# Side-chain changes in a minibinder against a Pseudonocardia endonuclease domain-containing protein

The target was an endonuclease domain-containing protein from Pseudonocardia.

Target sequence: MVSGRVVDALVWADPRAGSPPETRLRLVLVLGGLPRPVPQHPVLDDARRTALWLDLAYPDHRLGIEYDGGGHFATPEAARADAGRHTRLVAAGWRVLRYTALDMHRRPDEIVAEVGQVLDHSRRDAAQRAVEIDSSR

Starting binder sequence: MSEENRKRVEALLKKLRSKRKEVRKTGKVKPGLTAKEVLAVIERLIDAAEIILEDGADDLVDGIEELVFSFIDKRLN

The predicted pose of the binder on its target:
Amino acid sequence: MVSGRVVDALVWADPRAGSPPETRLRLVLVLGGLPRPVPQHPVLDDARRTALWLDLAYPDHRLGIEYDGGGHFATPEAARADAGRHTRLVAAGWRVLRYTALDMHRRPDEIVAEVGQVLDHSRRDAAQRAVEIDSSR
Amino acid sequence: MSEENRKRVEALLKKLRSKRKEVRKTGKVKPGLTAKEVLAVIERLIDAAEIILEDGADDLVDGIEELVFSFIDKRLN
């Protein structure tokens, strides 16, 4: 009914808009028909006694969705910190998909499809495990 | 977020929630649509409007307002 392309055109008409990029990314996902992601979700890093913060998350699926502004390429120190953060997220069992402003502008329907595919795959794995547990009784 | 824009988004939410209630109760939608399809779109629009309000996204108010008007007033009425 509501086209993702029409909706995306309305959301992304001005790239110099004042709203944060992660807000616009959250709108891409929900207007595309996906469940509302949780903003600013913490992943506890017990070894370092700190939290890793995700822009957007589907916690039941251990999936983070983030805006990539390119700041992690600004210096060698930023790149090292970003690589370390990614390793810690993977070690905590999280997957993170990253999208740039250009991605949101040029391929919003593909973003929805990619995130939706990950959510669908996660649901199928959970359903298969439930069948396996029940049959083992 | 400006007071004017907050009131605009709150009015959109009231309109969307009222229409959701109407469709849930009556099941009446225009020929060529189903209640399930209409309710799914209403839920997306509610989610989007709530996000705009939560985040104070002043620059997105015109866009969501036009989208809600186009869907509710042009396609459903």
């Amino acid at each position: 009914m509501v086209s993702g392309r029409v909706v995306d055109a309305l959301v992304w008409a001005d790239p110099r808009a004042g709203s944060p990029p992660e807000t616009r990314l959250r709108l891409v996902l929900v207007l595309g028909g996906l469940p509302r992601p949780v903003p600013q979700h913490p992943v506890l890093d017990d070894a370092r006694r700190t939290a890793l913060w995700l822009d957007l998350a589907y916690p039941d699926h251990r999936l983070g969705i983030e805006y990539d502004g390119g700041g992690h390429f600004a210096t060698p120190e930023a790149a090292r910190a970003d690589a370390g953060r990614h390793t810690r997220l993977v070690a905590a069992g999280w997957r993170v998909l990253r999208y740039t402003a250009l991605d949101m502008h040029r391929r919003p329907d593909e973003i929805v499809a990619e995130v939706g595919q990950v959510l669908d795959h996660s649901r199928r794995d959970a359903a298969q495990r439930a069948v396996e547990i029940d049959s083992s009784r | 977020m400006s007071e004017e824009n907050r009131k605009r988004v709150e009015a959109l939410l009231k309109k969307l929630r009222s229409k959701r209630k109407e469709v849930r109760k009556t099941g009446k939608v225009k020929p060529g649509l189903t209640a399930k399809e209409v309710l799914a779109v209403i839920e997306r629009l509610i989610d989007a409007a709530e996000i705009i309000l939560e985040d104070g996204a002043d620059d997105l108010v015109d866009g969501i307002e036009e989208l809600v008007f186009s869907f509710i007033d042009k396609r459903l009425n």

All structures and binding outcomes came from computed models of the complex, and none was measured.

## Helices 2 and 3 and the loops

Step 1 changed the binder's Asp47, Asp55 and Asp59 to Glu, and Leu60 to Gly. Under these changes, the predicted interface became much weaker. Asp47 had formed a salt bridge with target Arg36, Asp55 had hydrogen-bonded to target Thr23, and Asp59 and Leu60 had both met target Ser19. The variant could not be placed reliably. Glutamate keeps the charge but reaches farther, which may have upset these polar contacts, although no single change could be blamed.

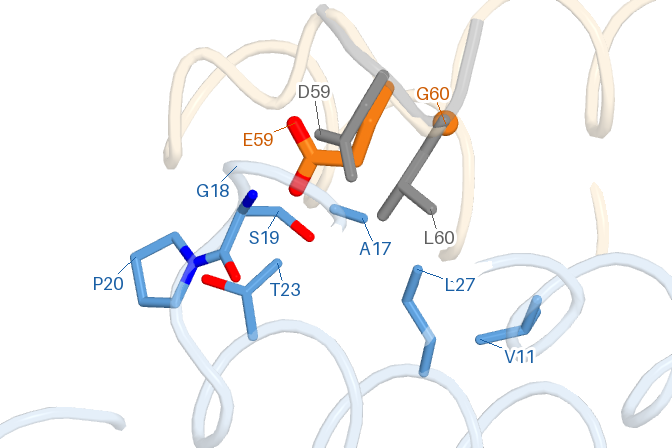
Asp59 to Glu and Leu60 to Gly near target Ala17, Gly18 and Ser19, overlaid on the earlier pose, with old side chains gray, new ones orange and target residues blue. These views use one predicted model apiece and draw its polar contacts as dashes; the text counts only contacts that most of the models share.

Step 2 changed Ala48 to Met in binder helix 2. With this change, the complex was expected to be far less stable. Alanine had packed against target Leu31, whereas methionine left the binding pose uncertain. The site probably had too little room for a long side chain, even a hydrophobic one.

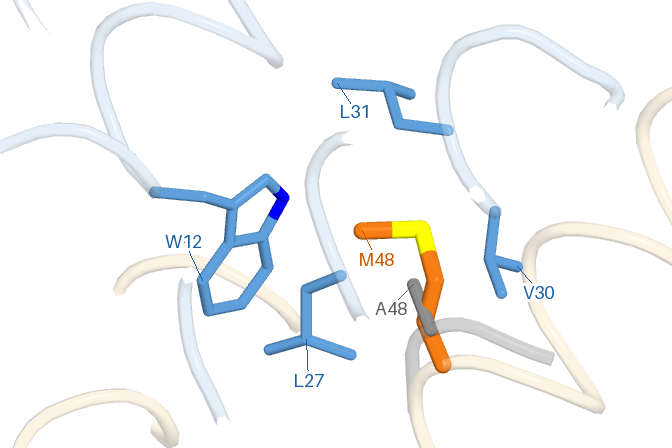
Ala48 to Met beside target Leu27, Val30 and Leu31.

Step 3 changed the binder's Glu4 to Lys, Leu33 to Phe, Leu60 to Gly and Arg75 to Phe. The variant was predicted to bind much worse. Positions 4 and 33 made no lasting target contact before or after, and Phe75 lost the arginine's faint contact with target Met1 and Val2. Gly60 only grazed target Ser19, where leucine had packed. Glycine also destabilizes helices, making it a plausible but unproven cause.

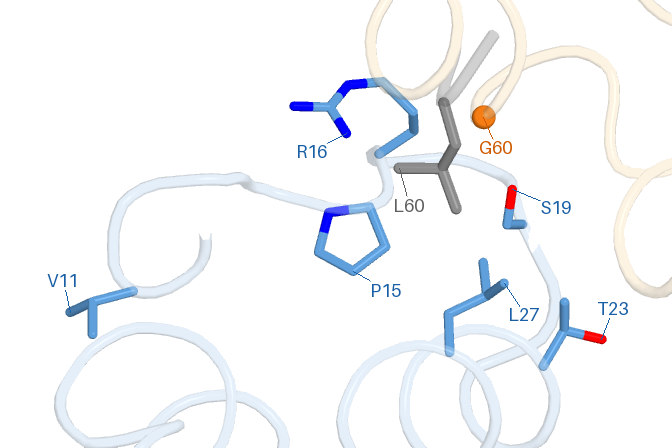
Leu60 to Gly near target Ser19, Thr23 and Leu27.

Step 4 changed the binder's Lys28 to Tyr, Asp58 to Glu, Leu60 to Gly and Leu67 to Ser. This variant was computed to bind less tightly than the working design, still the starting sequence. Positions 28 and 58 remained without steady target contacts. In helix 3, Gly60 lost target Ser19, and Ser67 merely brushed target Val6 where leucine had packed on target Leu10. Removing two hydrophobic side chains probably reduced the buried surface.

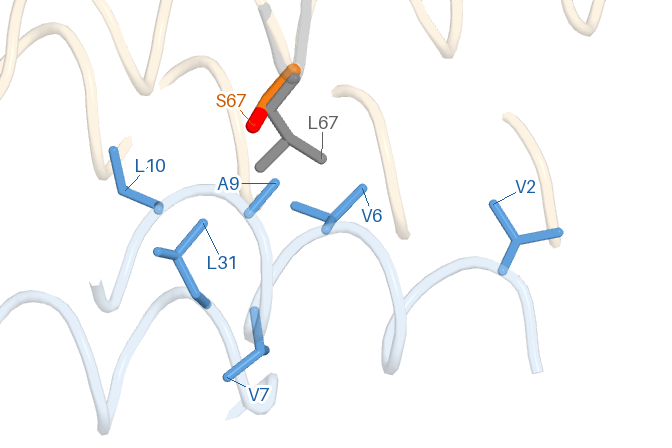
Leu67 to Ser near target Val6, Leu10 and Leu31.

## The amino-terminal half of helix 2

Step 5 changed the binder's Val41 to Arg. Modelled with the target, the variant appeared to be a stronger binder, and it became the working design. Valine had packed against target Val2, while arginine held no steady target contact, so the contacts did not explain the gain.

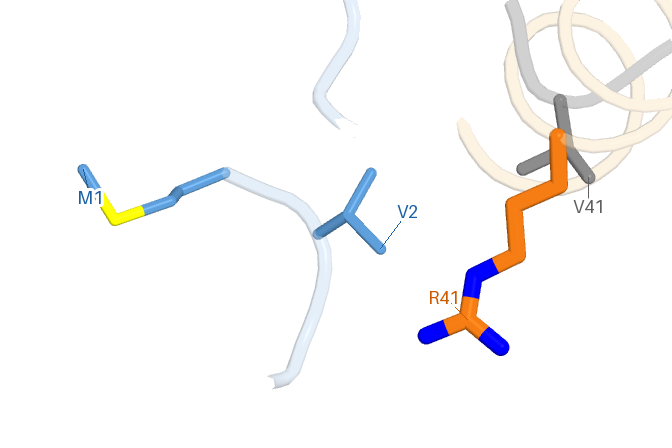
Val41 to Arg near target Met1 and Val2.

Step 6 changed the binder's Arg44 to Ile. The model suggested that binding was about the same as in the working design, and the change was not kept. Both side chains packed against target Leu31 and Gly33, although binder Asp47 lost its contact with target Val30 in the variant. Position 44 seemed to contribute through its hydrocarbon portion, with little need for a positive charge.

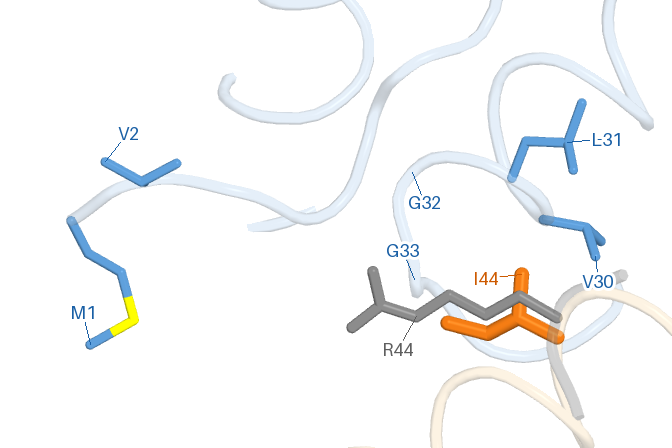
Arg44 to Ile beside target Val30, Leu31 and Gly33.

## The acidic residues of helices 2 and 3

Step 7 changed the binder's Arg44 to Met, Glu50 to Trp, Asp55 to Asn and Asp59 to Tyr. Under these changes, the computed interface weakened sharply. In the working design, Glu50 paired with target Arg36, Asp55 engaged target Thr23 and Arg26, and Asp59 hydrogen-bonded to target Ser19. No dependable pose emerged for the variant. Losing three carboxylates, two of them to bulky aromatic rings, probably mattered more than the exchange at position 44.

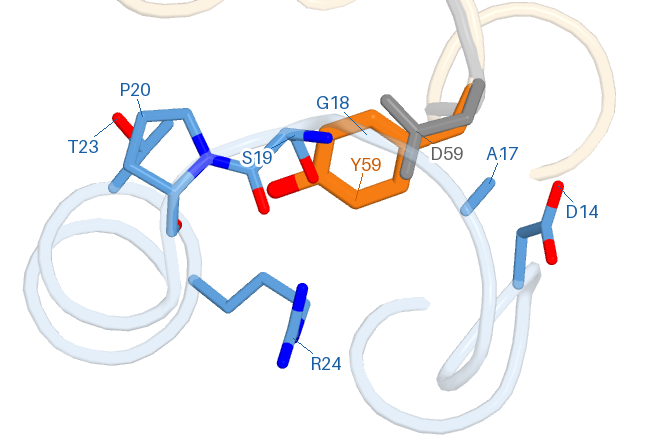
Asp59 to Tyr near target Ala17, Gly18 and Ser19, overlaid on the earlier pose.

Step 8 changed the binder's Glu50 to Lys, Glu54 to Gln, Ala57 to Leu and Asp59 to Glu. With these changes, the complex was predicted to be much less stable. Both original glutamates had formed salt bridges with target Arg36, and Glu54 also reached target Arg26. The variant's position was uncertain, but reversing one charge and removing the other would plausibly disfavor these arginines. The larger side chains at 57 and 59 may also have crowded target Ser19.

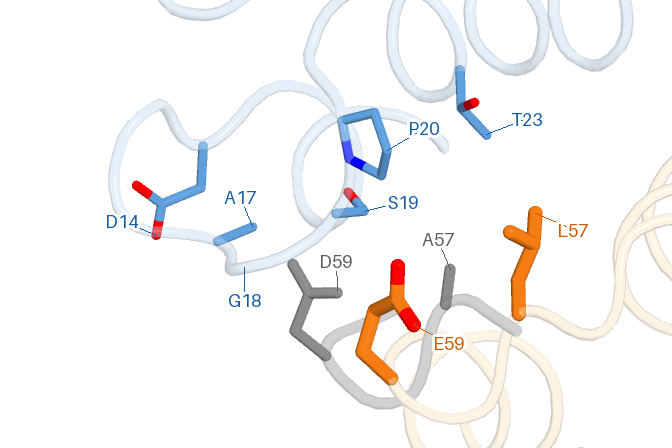
Asp59 to Glu and Ala57 to Leu near target Ala17, Gly18 and Ser19.

## The middle and end of helix 3

Step 9 changed the binder's Leu67 to Lys. The variant bound far worse, according to the prediction. Leucine had packed against target Val6, whereas lysine formed a salt bridge with target Asp8 and lay against target Trp12 and Leu31. The new ion pair apparently did not repay the cost of putting a charge among hydrophobic residues.

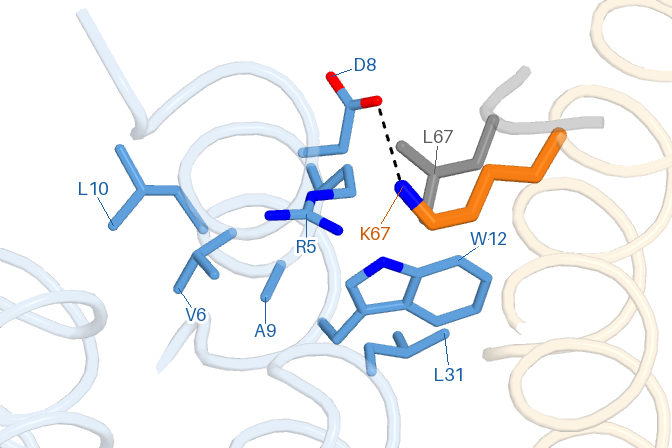
Leu67 to Lys near target Val6, Asp8, Trp12 and Leu31.

Step 10 changed the binder's Arg75 to Tyr. The variant was computed to bind about as tightly as the working design and was not adopted. Neither side chain touched the target consistently, which fitted a peripheral role for this end of helix 3.

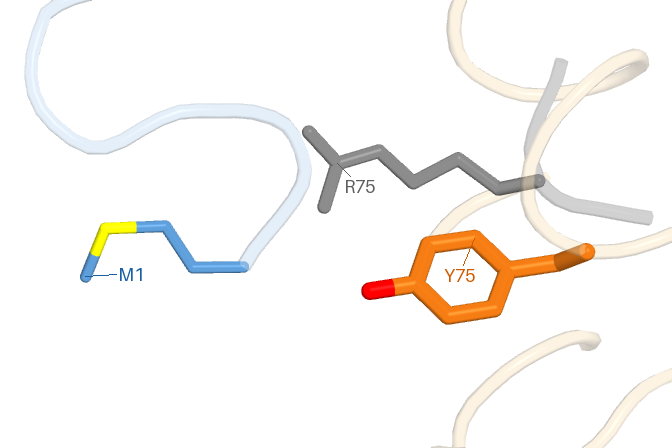
Arg75 to Tyr near target Met1, with the old binder overlaid on the new pose.

## The center of helix 2 and its surroundings

Step 11 changed the binder's Ala48 to Val. In the modelled complex, the variant appeared to be a much weaker binder. Valine kept the contact with target Leu31 and added target Leu27, and binder Asp47 gained packing on target Arg36. However, binder Arg44, Ile51 and Ile52 lost their packing on target Leu31, Val30 and Leu27, respectively. Together with the methionine result, this suggested that extra bulk at position 48 kept the helix from seating closely.

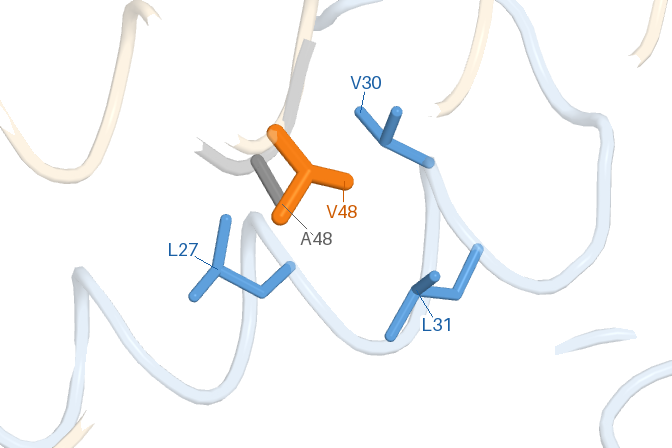
Ala48 to Val beside target Leu27, Val30 and Leu31.

Step 12 changed the binder's Arg44 to Lys, Asp47 to Glu, Gly56 to Gln and Gly63 to Asn. The model suggested tighter binding, and all four changes entered the working design. Lys44 kept target Gly33, exchanged target Leu31 for Val30, and added a hydrogen bond to the backbone of target Leu34. Glu47 packed against target Arg36, without the aspartate's salt bridge or its contact with target Val30. Binder Arg41 gained a hydrogen bond to the backbone of target Leu31, while binder Ile52 lost target Leu27.

The new backbone bonds may have anchored helix 2, and replacing two glycines may have steadied the binder, though neither position contacted the target consistently. The individual contributions could not be separated.

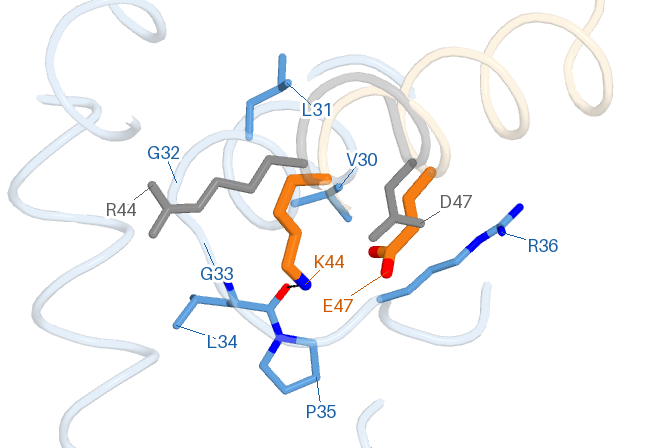
Arg44 to Lys and Asp47 to Glu beside target Val30, Gly33, Leu34 and Arg36.

## Helix 2 and its junction with helix 3

Step 13 changed the binder's Leu33 to Ile, Glu37 to Asp, Leu45 to Ala and Asp59 to Ser. Under these changes, the predicted interface became far weaker. The first three positions lost marginal contacts with target Met1, Val2 or Leu31. Ser59 preserved the hydrogen bonds to target Ser19 but packed only on target Ala17. Binder Asp55 gained a salt bridge with target Arg26, while binder Arg41 lost its backbone bond. These modest shifts did not fully explain so large a decline.

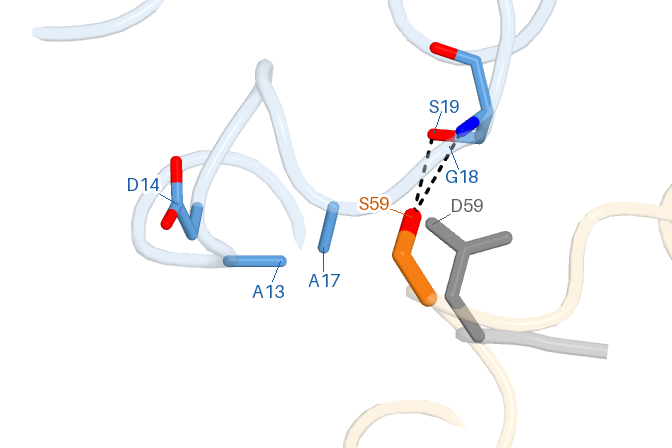
Asp59 to Ser near target Ala17, Gly18 and Ser19.

Step 14 changed the binder's Glu47 to Ala, Ile51 to Met, Glu54 to Gln and Leu60 to Ile. With these changes, the complex was expected to be markedly less stable. Ile51 had packed among target Arg26, Leu27, Val30 and Arg36, with Glu47 and Glu54 engaging the arginines on either side. The variant had no credible pose. Reshaping this central contact while removing two neighboring negative charges probably disrupted both packing and charge pairing.

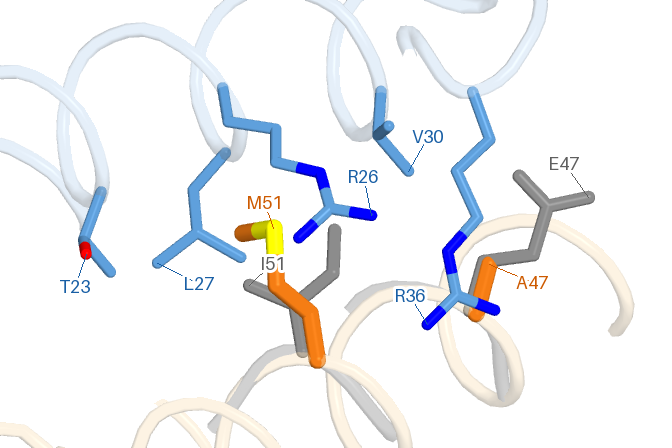
Ile51 to Met and Glu47 to Ala near target Arg26, Leu27, Val30 and Arg36, overlaid on the earlier pose.

Step 15 changed the binder's Glu37 to Leu, Asp59 to Tyr, Leu60 to Gln and Leu67 to Ile. The variant was predicted to bind much worse. Leu37 made no steady contact, and Tyr59 packed on target Ala17 and Gly18 but lost the hydrogen bonds to target Ser19. Gln60 bonded to that serine instead and reached target Trp12 and Leu27. Ile67 met target Asp8 and Trp12 in place of Leu31, and binder Asp55 gained a salt bridge with target Arg26. The new contacts apparently could not replace those of Asp59 and the leucines.

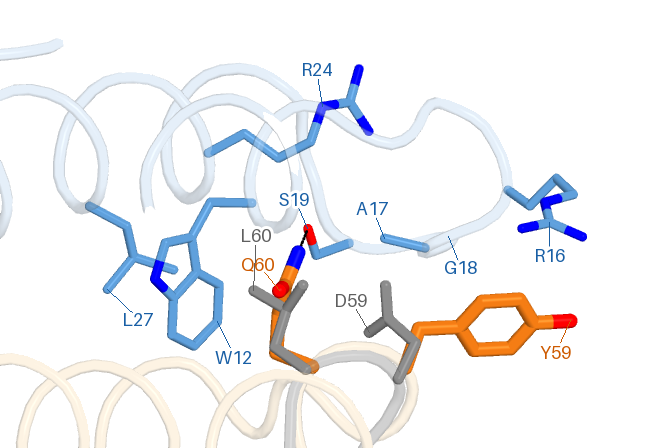
Asp59 to Tyr and Leu60 to Gln near target Trp12, Ala17, Ser19 and Leu27.

Step 16 changed the binder's Asp55 to Asn. This variant was computed to bind far less tightly than the working design. Asparagine still packed on target Thr23 but lost the hydrogen bond to it. Because the two side chains are similar in size, the loss pointed to the carboxylate, a stronger hydrogen-bond acceptor that also complemented nearby target Arg26.

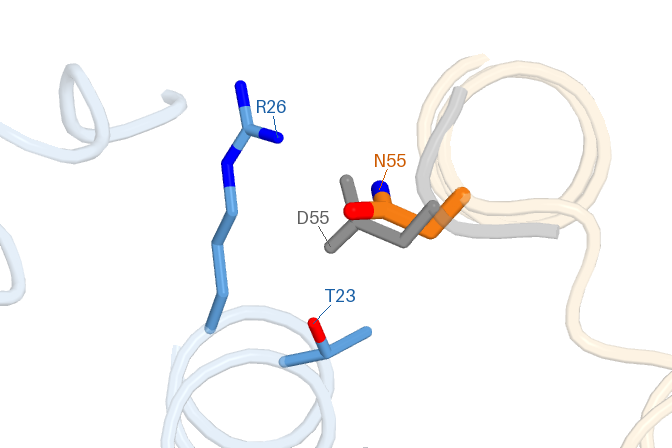
Asp55 to Asn beside target Thr23 and Arg26.

## The interface as a whole

The best design came from step 12 and carried Val41 to Arg, Arg44 to Lys, Asp47 to Glu, Gly56 to Gln and Gly63 to Asn. It was predicted to bind far better than the starting binder, with a confidently modelled interface.

Final binder sequence: MSEENRKRVEALLKKLRSKRKEVRKTGKVKPGLTAKEVLARIEKLIEAAEIILEDQADDLVDNIEELVFSFIDKRLN

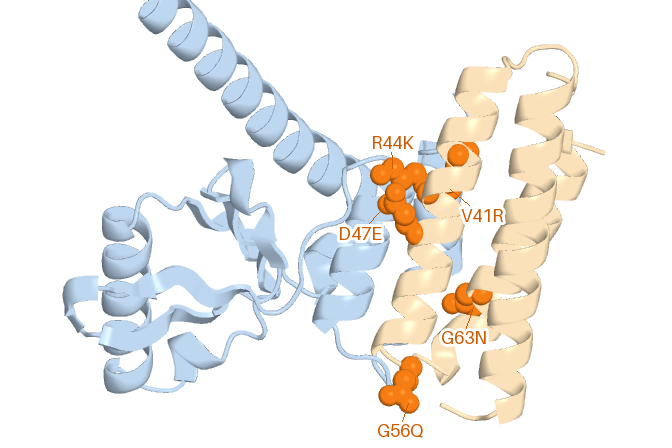
The final complex, with the target pale blue, the binder pale orange and side chains that differed from the start as orange spheres.

The predictions favored a close hydrophobic fit against target Leu27, Val30 and Leu31, made by a small Ala48, a branched Ile51 and a nonpolar Leu67 on the binder. Around it, they favored acidic binder residues: Glu50 and Glu54 for the target's Arg26 and Arg36 pair, Asp55 for target Thr23, and Asp59, beside Leu60, for the target loop from Ala17 to Ser19. Binder Arg41 and Lys44 supplied hydrogen bonds to the target backbone, although position 44 also tolerated isoleucine.

Single changes argued most clearly against extra bulk at binder position 48, a lysine at 67 and a neutral amide at 55. The case for retaining binder residues 50, 51, 54, 59 and 60 was less direct, since they were only ever changed in groups.